Interviewer: The target is the RCK C-terminal domain of BF1818, an uncharacterized transporter from Bacteroides fragilis. The site spans strands, two helical stretches and nearby loops, and the binder is a nanobody.

The target sequence is: KEDIDWNAIDSQLISQRIVVTRPELNGKKLGALRLRNHYGINISRVYRSGVQLLATPELTLQLGDRLTVVGEAAAIQNVEKVLGN

The starting nanobody is: QLQLVESGGGLVQAGGSLRLSCTASGFTYRMGWFRQGPGKEREFVASINWSGGSIYYADSVKGRFTISRDNAKNTLYLQMNSLKSEDTAVYYCATPRLVIYGTTVRLGDIYWGKGTRVTVSS

Backbone model:
Amino acid sequence: KEDIDWNAIDSQLISQRIVVTRPELNGKKLGALRLRNHYGINISRVYRSGVQLLATPELTLQLGDRLTVVGEAAAIQNVEKVLGN
Amino acid sequence: QLQLVESGGGLVQAGGSLRLSCTASGFTYRMGWFRQGPGKEREFVASINWSGGSIYYADSVKGRFTISRDNAKNTLYLQMNSLKSEDTAVYYCATPRLVIYGTTVRLGDIYWGKGTRVTVSS
Repeated sequence: KEDIDWNAIDSQLISQRIVVTRPELNGKKLGALRLRNHYGINISRVYRSGVQLLATPELTLQLGDRLTVVGEAAAIQNVEKVLGN
Repeated sequence: QLQLVESGGGLVQAGGSLRLSCTASGFTYRMGWFRQGPGKEREFVASINWSGGSIYYADSVKGRFTISRDNAKNTLYLQMNSLKSEDTAVYYCATPRLVIYGTTVRLGDIYWGKGTRVTVSS
């Protein structure tokens, strides 16, 4: 027998790519933004110039970085405002 | 490697209350409680998303149990009131791994805690 199907309970999770465009974020550590704790989203991938970077708290962001963000649509909209895409 | 550590189990008389806690070692979106009673299969108890806006309970516990979480502490709670002997079980904290398909996210394998034992005496 199978445990409860978690996907059936919460089908509102989506994945979206957001580009870092706010100048004040250039040079900031990803962890310093506290995106997971403040917005309830997870960063699954970071791409810079076609290269995948590890999405660690110590990653220093640059303008143009493309972040793959996972979460509820409303939470992602809030994070877009922070990142400027 | 996500770790889940439960606490708060114990022996309690019927009609009593207990609060279980589960601390996660990292980010979790959706978390839940499951339980396994003597000679029974593991069953769902309750789940909660990160914001608390999506909460589900098994019918057998509705109105008596309350799930909550403190995201600042990475901690999940289960407040159990009006306990019955049939609530006797090992209680497990759980959270699913995320699997990404394009813009669609699905839940994968479940991370489980080691469990905390709750015994309700009559």

How do they meet?

Designer: All structures and outcomes here are computed, not measured: a model predicts each interface and judges the change in binding. Numbering is sequential along each chain, with no antibody scheme. Target Trp6, on one helix, is surrounded by binder residues including Arg30, Phe34, Pro96, Leu107 and Ile110. The binder's third hypervariable loop, CDR3, lies across the target's strands, while binder Phe27 and Trp50 meet the end of the other helix. Each variant makes one swap in the parent, the best design so far.

Interviewer: What happens with glutamate in place of Ile100?

Designer: The variant ranks better and becomes the parent. In CDR3, isoleucine simply rests against target Val70. Glutamate keeps that contact, hydrogen bonds to target Ser15 and Ser44, and forms a salt bridge with target Arg45. The likely gain comes from matching a patch of hydroxyls and positive charge that a hydrocarbon cannot satisfy.

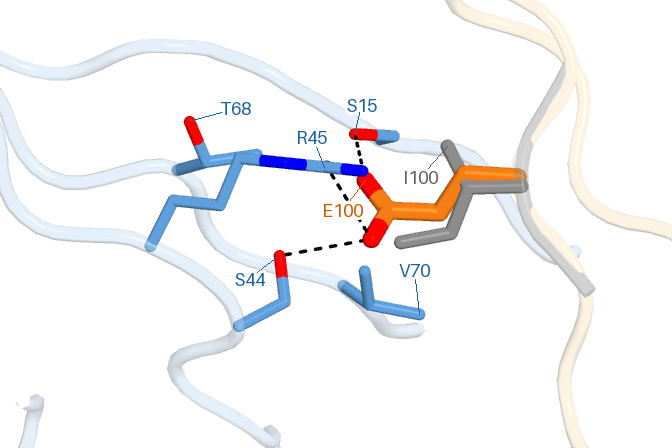
Glutamate in place of Ile100, with the old side chain gray, the new one orange, and target Ser15, Ser44, Arg45 and Val70 blue. These views use one predicted model apiece and draw its polar contacts as dashes; a bond that most other predictions lack is treated as absent in the text.

Interviewer: And tyrosine in place of Pro96?

Designer: It ranks far worse. Proline sits against target Trp6, whereas the tyrosine variant yields no reliable bound structure. A large ring may crowd the tryptophan, or CDR3 may need proline's rigidity, but there are no new contacts to inspect.

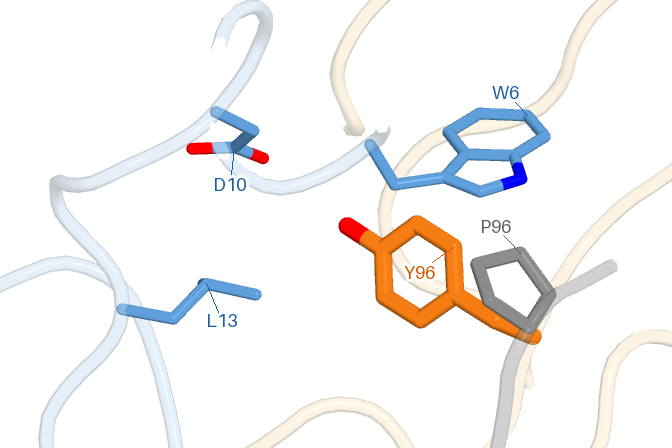
Tyrosine in place of Pro96, with target Trp6, Asp10 and Leu13.

Interviewer: How does serine in place of Phe27 fare?

Designer: It is predicted to impair binding severely. The phenylalanine, in CDR1, covers target Arg36, Gly40, Ile41 and Asn42, where a helix gives way to a strand. With serine the complex cannot be placed confidently, plausibly because so small a side chain leaves that surface uncovered.

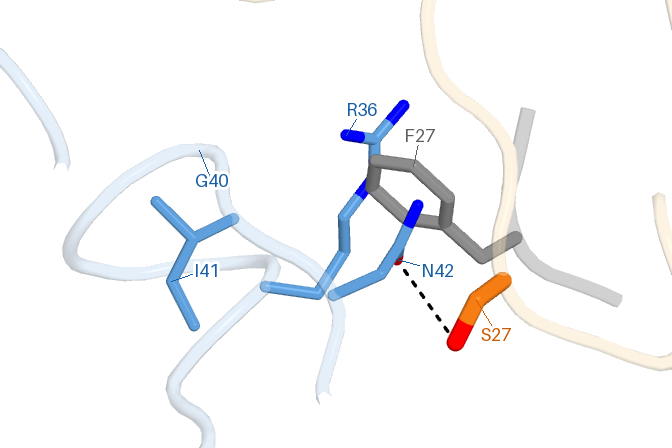
Serine in place of Phe27, with target Arg36, Gly40, Ile41 and Asn42.

Interviewer: What about tyrosine in place of Arg30?

Designer: The modelled interface deteriorates. Arginine lies along target Trp6, Ile9 and Asp10, forming a salt bridge with the aspartate. Tyrosine touches target Trp6, Asp10 and Leu13 and hydrogen bonds to the Asp10 backbone, which apparently does not replace the charge pair. Binder Glu100 also loses its salt bridge.

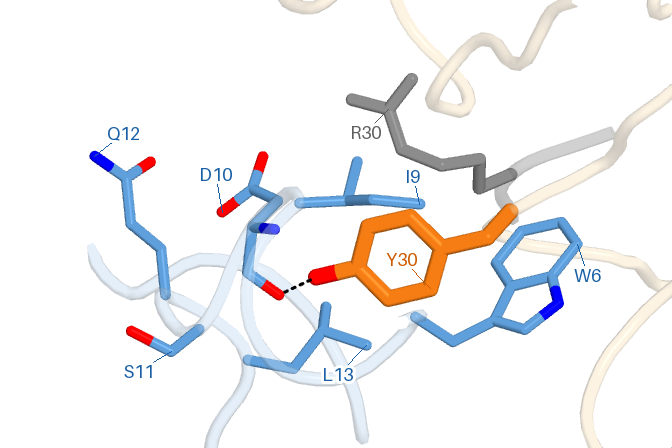
Tyrosine in place of Arg30, with target Trp6, Ile9, Asp10 and Leu13.

Interviewer: And phenylalanine in place of Ile110?

Designer: That is a far poorer predicted binder. Isoleucine borders target Trp6, and with phenylalanine no dependable arrangement emerges. Both are hydrophobic, so the difficulty is probably size or shape.

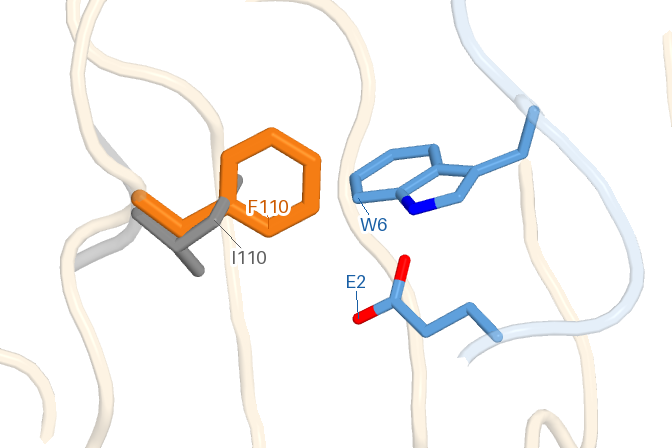
Phenylalanine in place of Ile110, with target Glu2 and Trp6.

Interviewer: What does valine in place of Thr103 do?

Designer: It ranks worse. Both residues make the same backbone-to-backbone hydrogen bond with Ser15 on a target strand, so the local contacts do not explain the result. Farther away, binder Arg30 loses its packing against target Asp10, among other shifts, but any link to the missing hydroxyl is unclear.

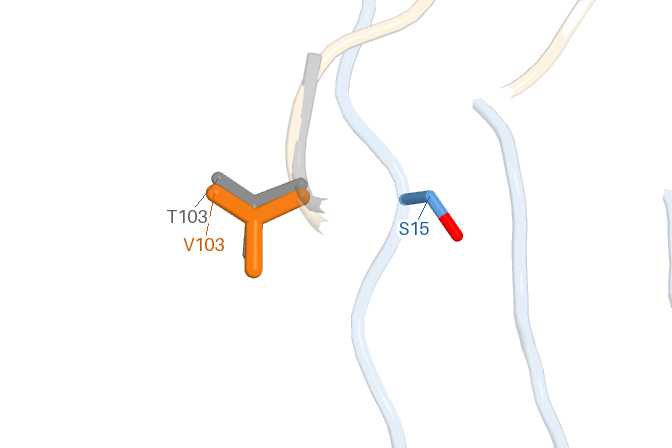
Valine in place of Thr103, with target Ser15.

Interviewer: How about asparagine in place of Phe27?

Designer: The swap is predicted to be strongly deleterious. It removes the ring lying over target Arg36 and Gly40 through Asn42, and the docking becomes uncertain. A small polar amide seems unable to supply that broad contact.

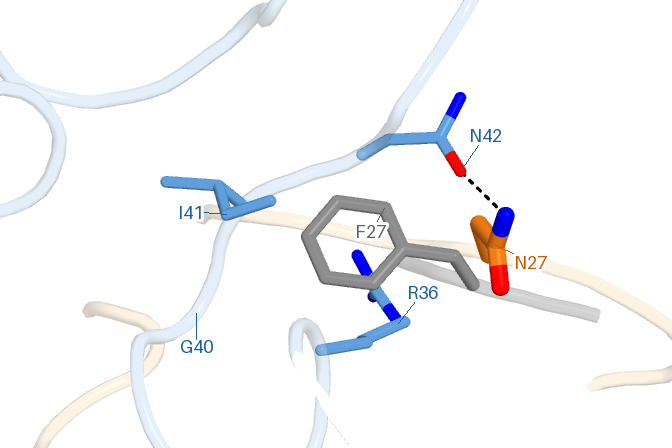
Asparagine in place of Phe27, with target Arg36, Gly40, Ile41 and Asn42.

Interviewer: And tyrosine in place of Glu100?

Designer: This variant ranks far worse, with no trustworthy bound geometry. Tyrosine can form hydrogen bonds, but it is bulky and neutral. It presumably cannot reproduce the carboxylate's links to target Ser15, Ser44 and Arg45.

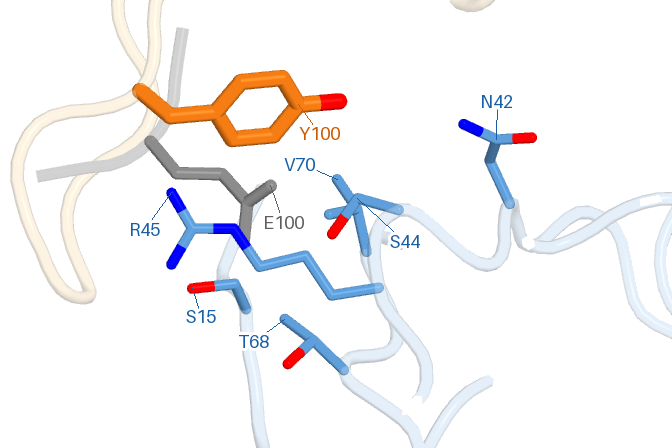
Tyrosine in place of Glu100, with target Ser15, Ser44, Arg45 and Val70.

Interviewer: What comes of phenylalanine in place of Val105?

Designer: The modelled interface deteriorates sharply. Valine nestles against target Leu13, Ile14, Ser15 and Val70, a largely hydrophobic patch. Phenylalanine leaves the binding mode unresolved, suggesting that a compact branched shape matters here as well as hydrophobicity.

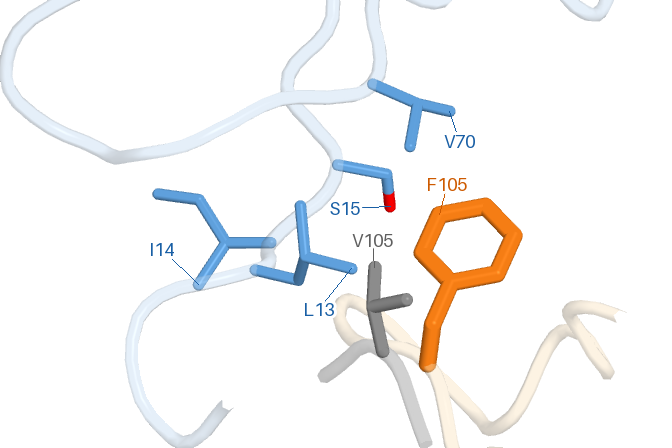
Phenylalanine in place of Val105, with target Leu13, Ile14, Ser15 and Val70.

Interviewer: And histidine in place of Phe27?

Designer: It is a much poorer predicted binder, and the model cannot settle on a complex. Histidine is aromatic, but smaller and more polar than phenylalanine, so a ring alone appears insufficient for the surface around target Gly40.

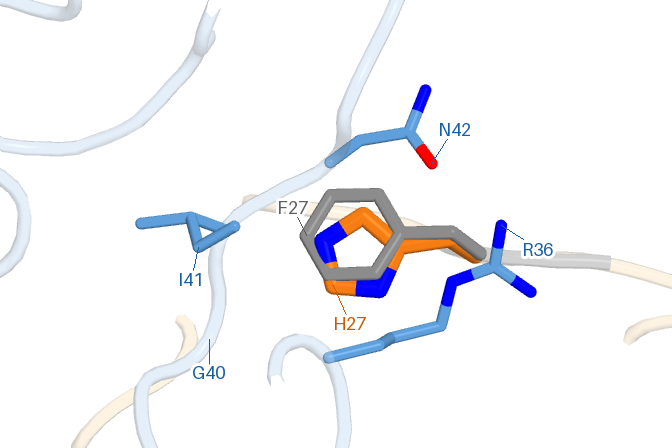
Histidine in place of Phe27, with target Arg36, Gly40, Ile41 and Asn42.

Interviewer: What about tryptophan in place of Phe27?

Designer: It ranks slightly better and is carried forward. Tryptophan keeps phenylalanine's contacts with target Arg36, Gly40, Ile41 and Asn42, adding hydrogen bonds to the backbones of Arg36 and Ile41. The indole probably suits this spot by combining a broad face with a donor for exposed carbonyls. Nearby, binder Trp50 loses contact with target His38.

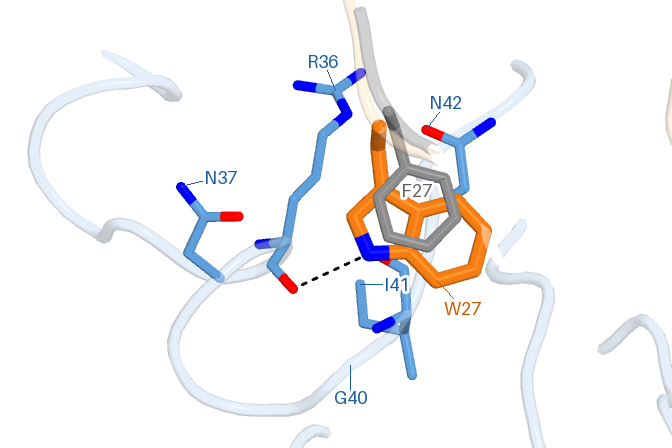
Tryptophan in place of Phe27, with target Arg36, Gly40, Ile41 and Asn42.

Interviewer: How does arginine in place of Trp50 fare?

Designer: It is predicted to impair binding. This CDR2 tryptophan spreads over target Asn37, Tyr39 and Gly40. Arginine hydrogen bonds to Asn37 but lies against only Gly40, and the new bond seems not to repay the lost surface.

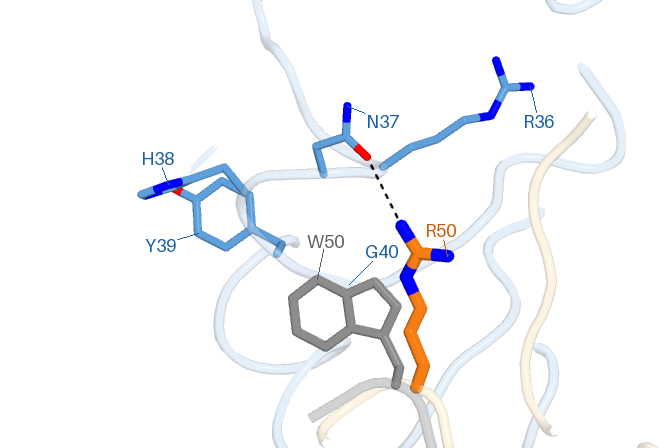
Arginine in place of Trp50, with target Asn37, Tyr39 and Gly40.

Interviewer: And tyrosine in place of Leu107?

Designer: The modelled interface improves, making this the new parent. Leucine contacts Trp6, Asn7 and Asp10 on the target, with its backbone hydrogen bonded to Asn7. Tyrosine retains all of that, reaches target Leu13 and adds a hydrogen bond to Asp10. Extending the contact while preserving the old fit is the likely benefit.

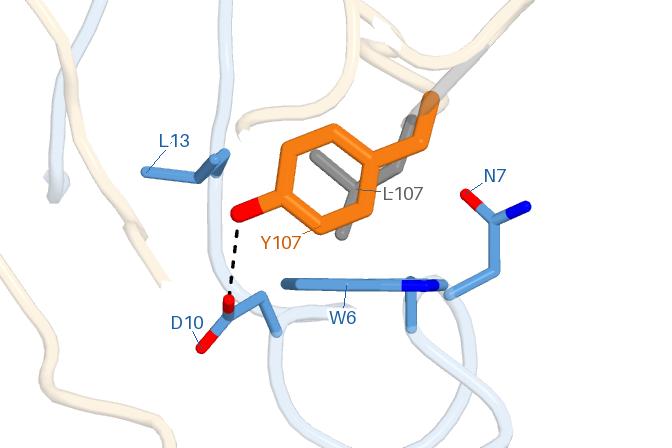
Tyrosine in place of Leu107, with target Trp6, Asn7, Asp10 and Leu13.

Interviewer: What happens with tryptophan in place of Val105?

Designer: The variant ranks worse. Tryptophan keeps target Leu13, Ile14 and Val70, reaches Asp10 and Ser11, and hydrogen bonds to the Leu13 backbone. However, it gives up target Ser15, and binder Glu100 and Trp27 lose hydrogen bonds to target Ser15 and Ile41, respectively. Accommodating its bulk may disturb the fit elsewhere.

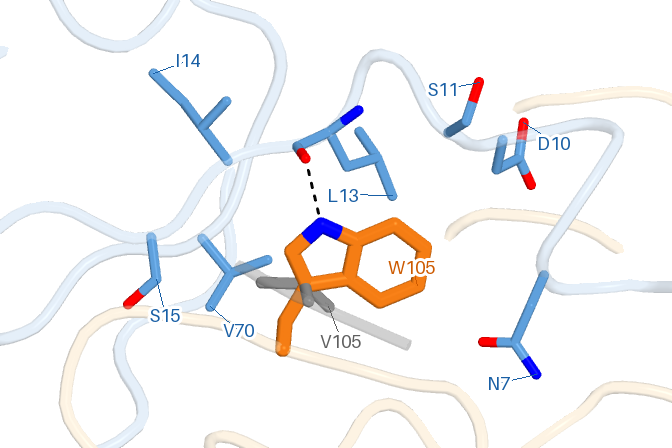
Tryptophan in place of Val105, with target Asp10, Leu13, Ile14, Ser15 and Val70.

Interviewer: How about histidine in place of Asn49?

Designer: It is predicted to be about neutral, so the parent stays. Asparagine only grazes target Glu72, while histidine hydrogen bonds to it. Meanwhile binder Tyr29 loses packing against target Asp10 and Glu72, and binder Trp27 loses its bond to target Ile41. The gains and losses may cancel.

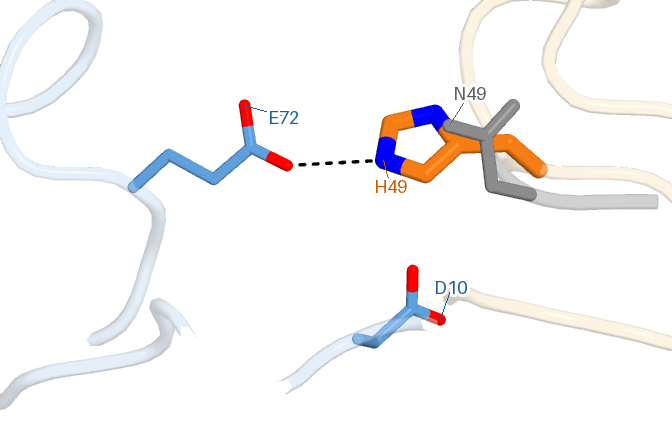
Histidine in place of Asn49, with target Asp10 and Glu72.

Interviewer: And lysine in place of Arg30?

Designer: That is a poorer predicted binder. Lysine still lies against target Trp6 and Ile9, but the contact and salt bridge with Asp10 disappear. Positive charge alone seems inadequate, and arginine's longer reach and forked tip probably matter.

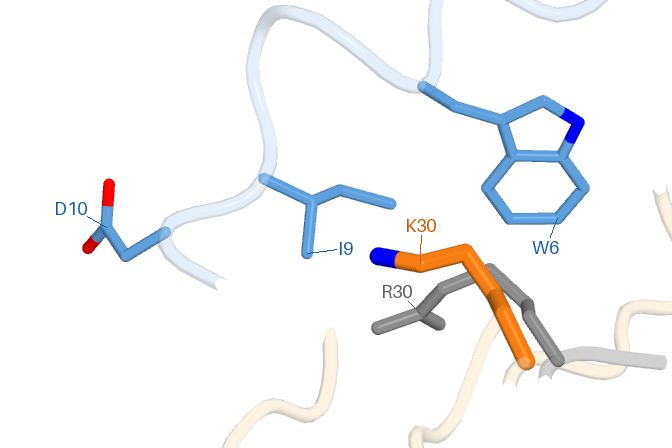
Lysine in place of Arg30, with target Trp6, Ile9 and Asp10.

Interviewer: What does asparagine in place of Arg30 do?

Designer: It ranks far worse. Asparagine touches target Trp6 and hydrogen bonds to Asp10, but lacks the salt bridge and the contact with target Ile9. Giving up both length and charge may explain so large a drop.

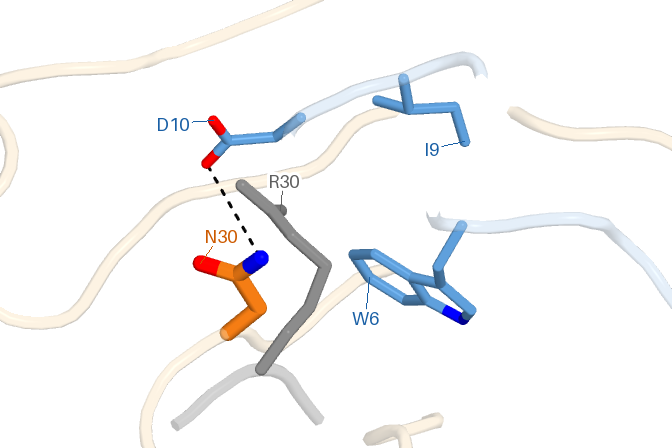
Asparagine in place of Arg30, with target Trp6, Ile9 and Asp10.

Interviewer: And threonine in place of Trp50?

Designer: The swap is predicted to be deleterious. Threonine reaches target Gly40 but no longer Asn37 or Tyr39, and binder Trp27 loses its hold on target Ile41. As with arginine here, reduced coverage of the helix end is a plausible cause.

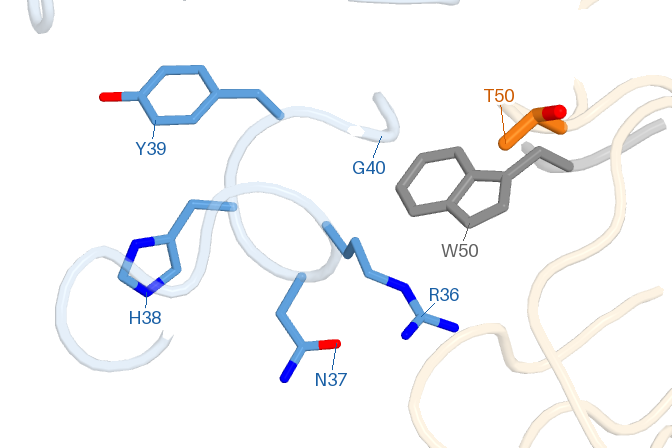
Threonine in place of Trp50, with target Asn37, Tyr39 and Gly40.

Interviewer: What about isoleucine in place of Ser47?

Designer: It ranks about the same and is not kept. Serine hardly reaches target Ile4 and Ile9, whereas isoleucine settles against Ile4 and Trp6. That added hydrophobic contact may be offset by binder Arg30 losing its packing against target Ile9 and Asp10.

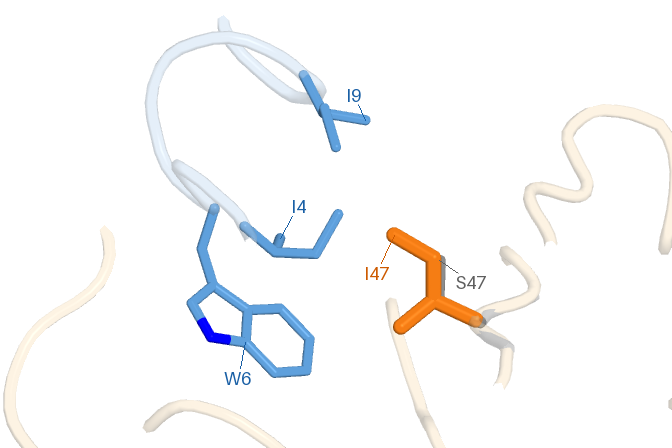
Isoleucine in place of Ser47, with target Ile4, Trp6 and Ile9.

Interviewer: Which design is best overall?

Designer: The one with glutamate in place of Ile100, tryptophan in place of Phe27 and tyrosine in place of Leu107. It ranks far better than the start, although confidence in its predicted interface is moderate and real binding is unknown.

Its sequence is: QLQLVESGGGLVQAGGSLRLSCTASGWTYRMGWFRQGPGKEREFVASINWSGGSIYYADSVKGRFTISRDNAKNTLYLQMNSLKSEDTAVYYCATPRLVEYGTTVRYGDIYWGKGTRVTVSS

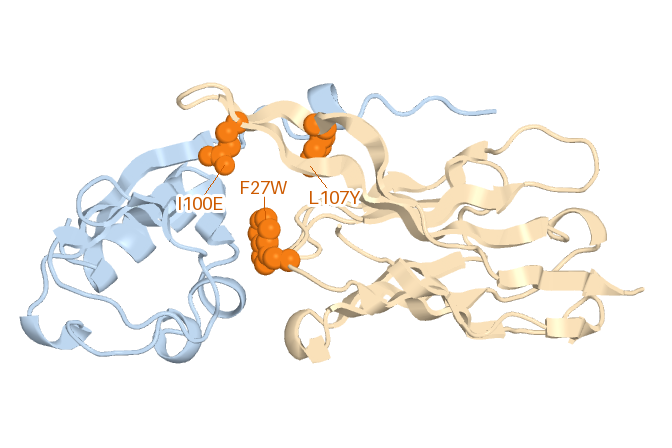
The final complex, with the target pale blue, the binder pale orange, and side chains that differ from the start as orange spheres.

Interviewer: What does this target want from a binder?

Designer: The predictions favor covering three patches. At the target's Trp6 helix, they favor binder Arg30 for a salt bridge to target Asp10, and binder Tyr107 for packing plus a hydrogen bond, with Pro96 and Ile110 retained. On the strands, they favor binder Glu100 facing target Ser15, Ser44 and Arg45, a compact binder Val105 on the hydrophobic patch, and threonine at binder position 103, where the backbones pair. Around target Gly40, they favor broad aromatics at binder positions 27 and 50, with tryptophan the best of those tried at each.

They disfavor large rings at binder positions 96, 100, 105 and 110, smaller or more polar residues at 27 and 50, and even the conservative lysine at 30. Extra contacts at 47 and 49 bring no clear predicted gain. A new hydrogen bond appears most useful when the side chain also keeps the contacts already there.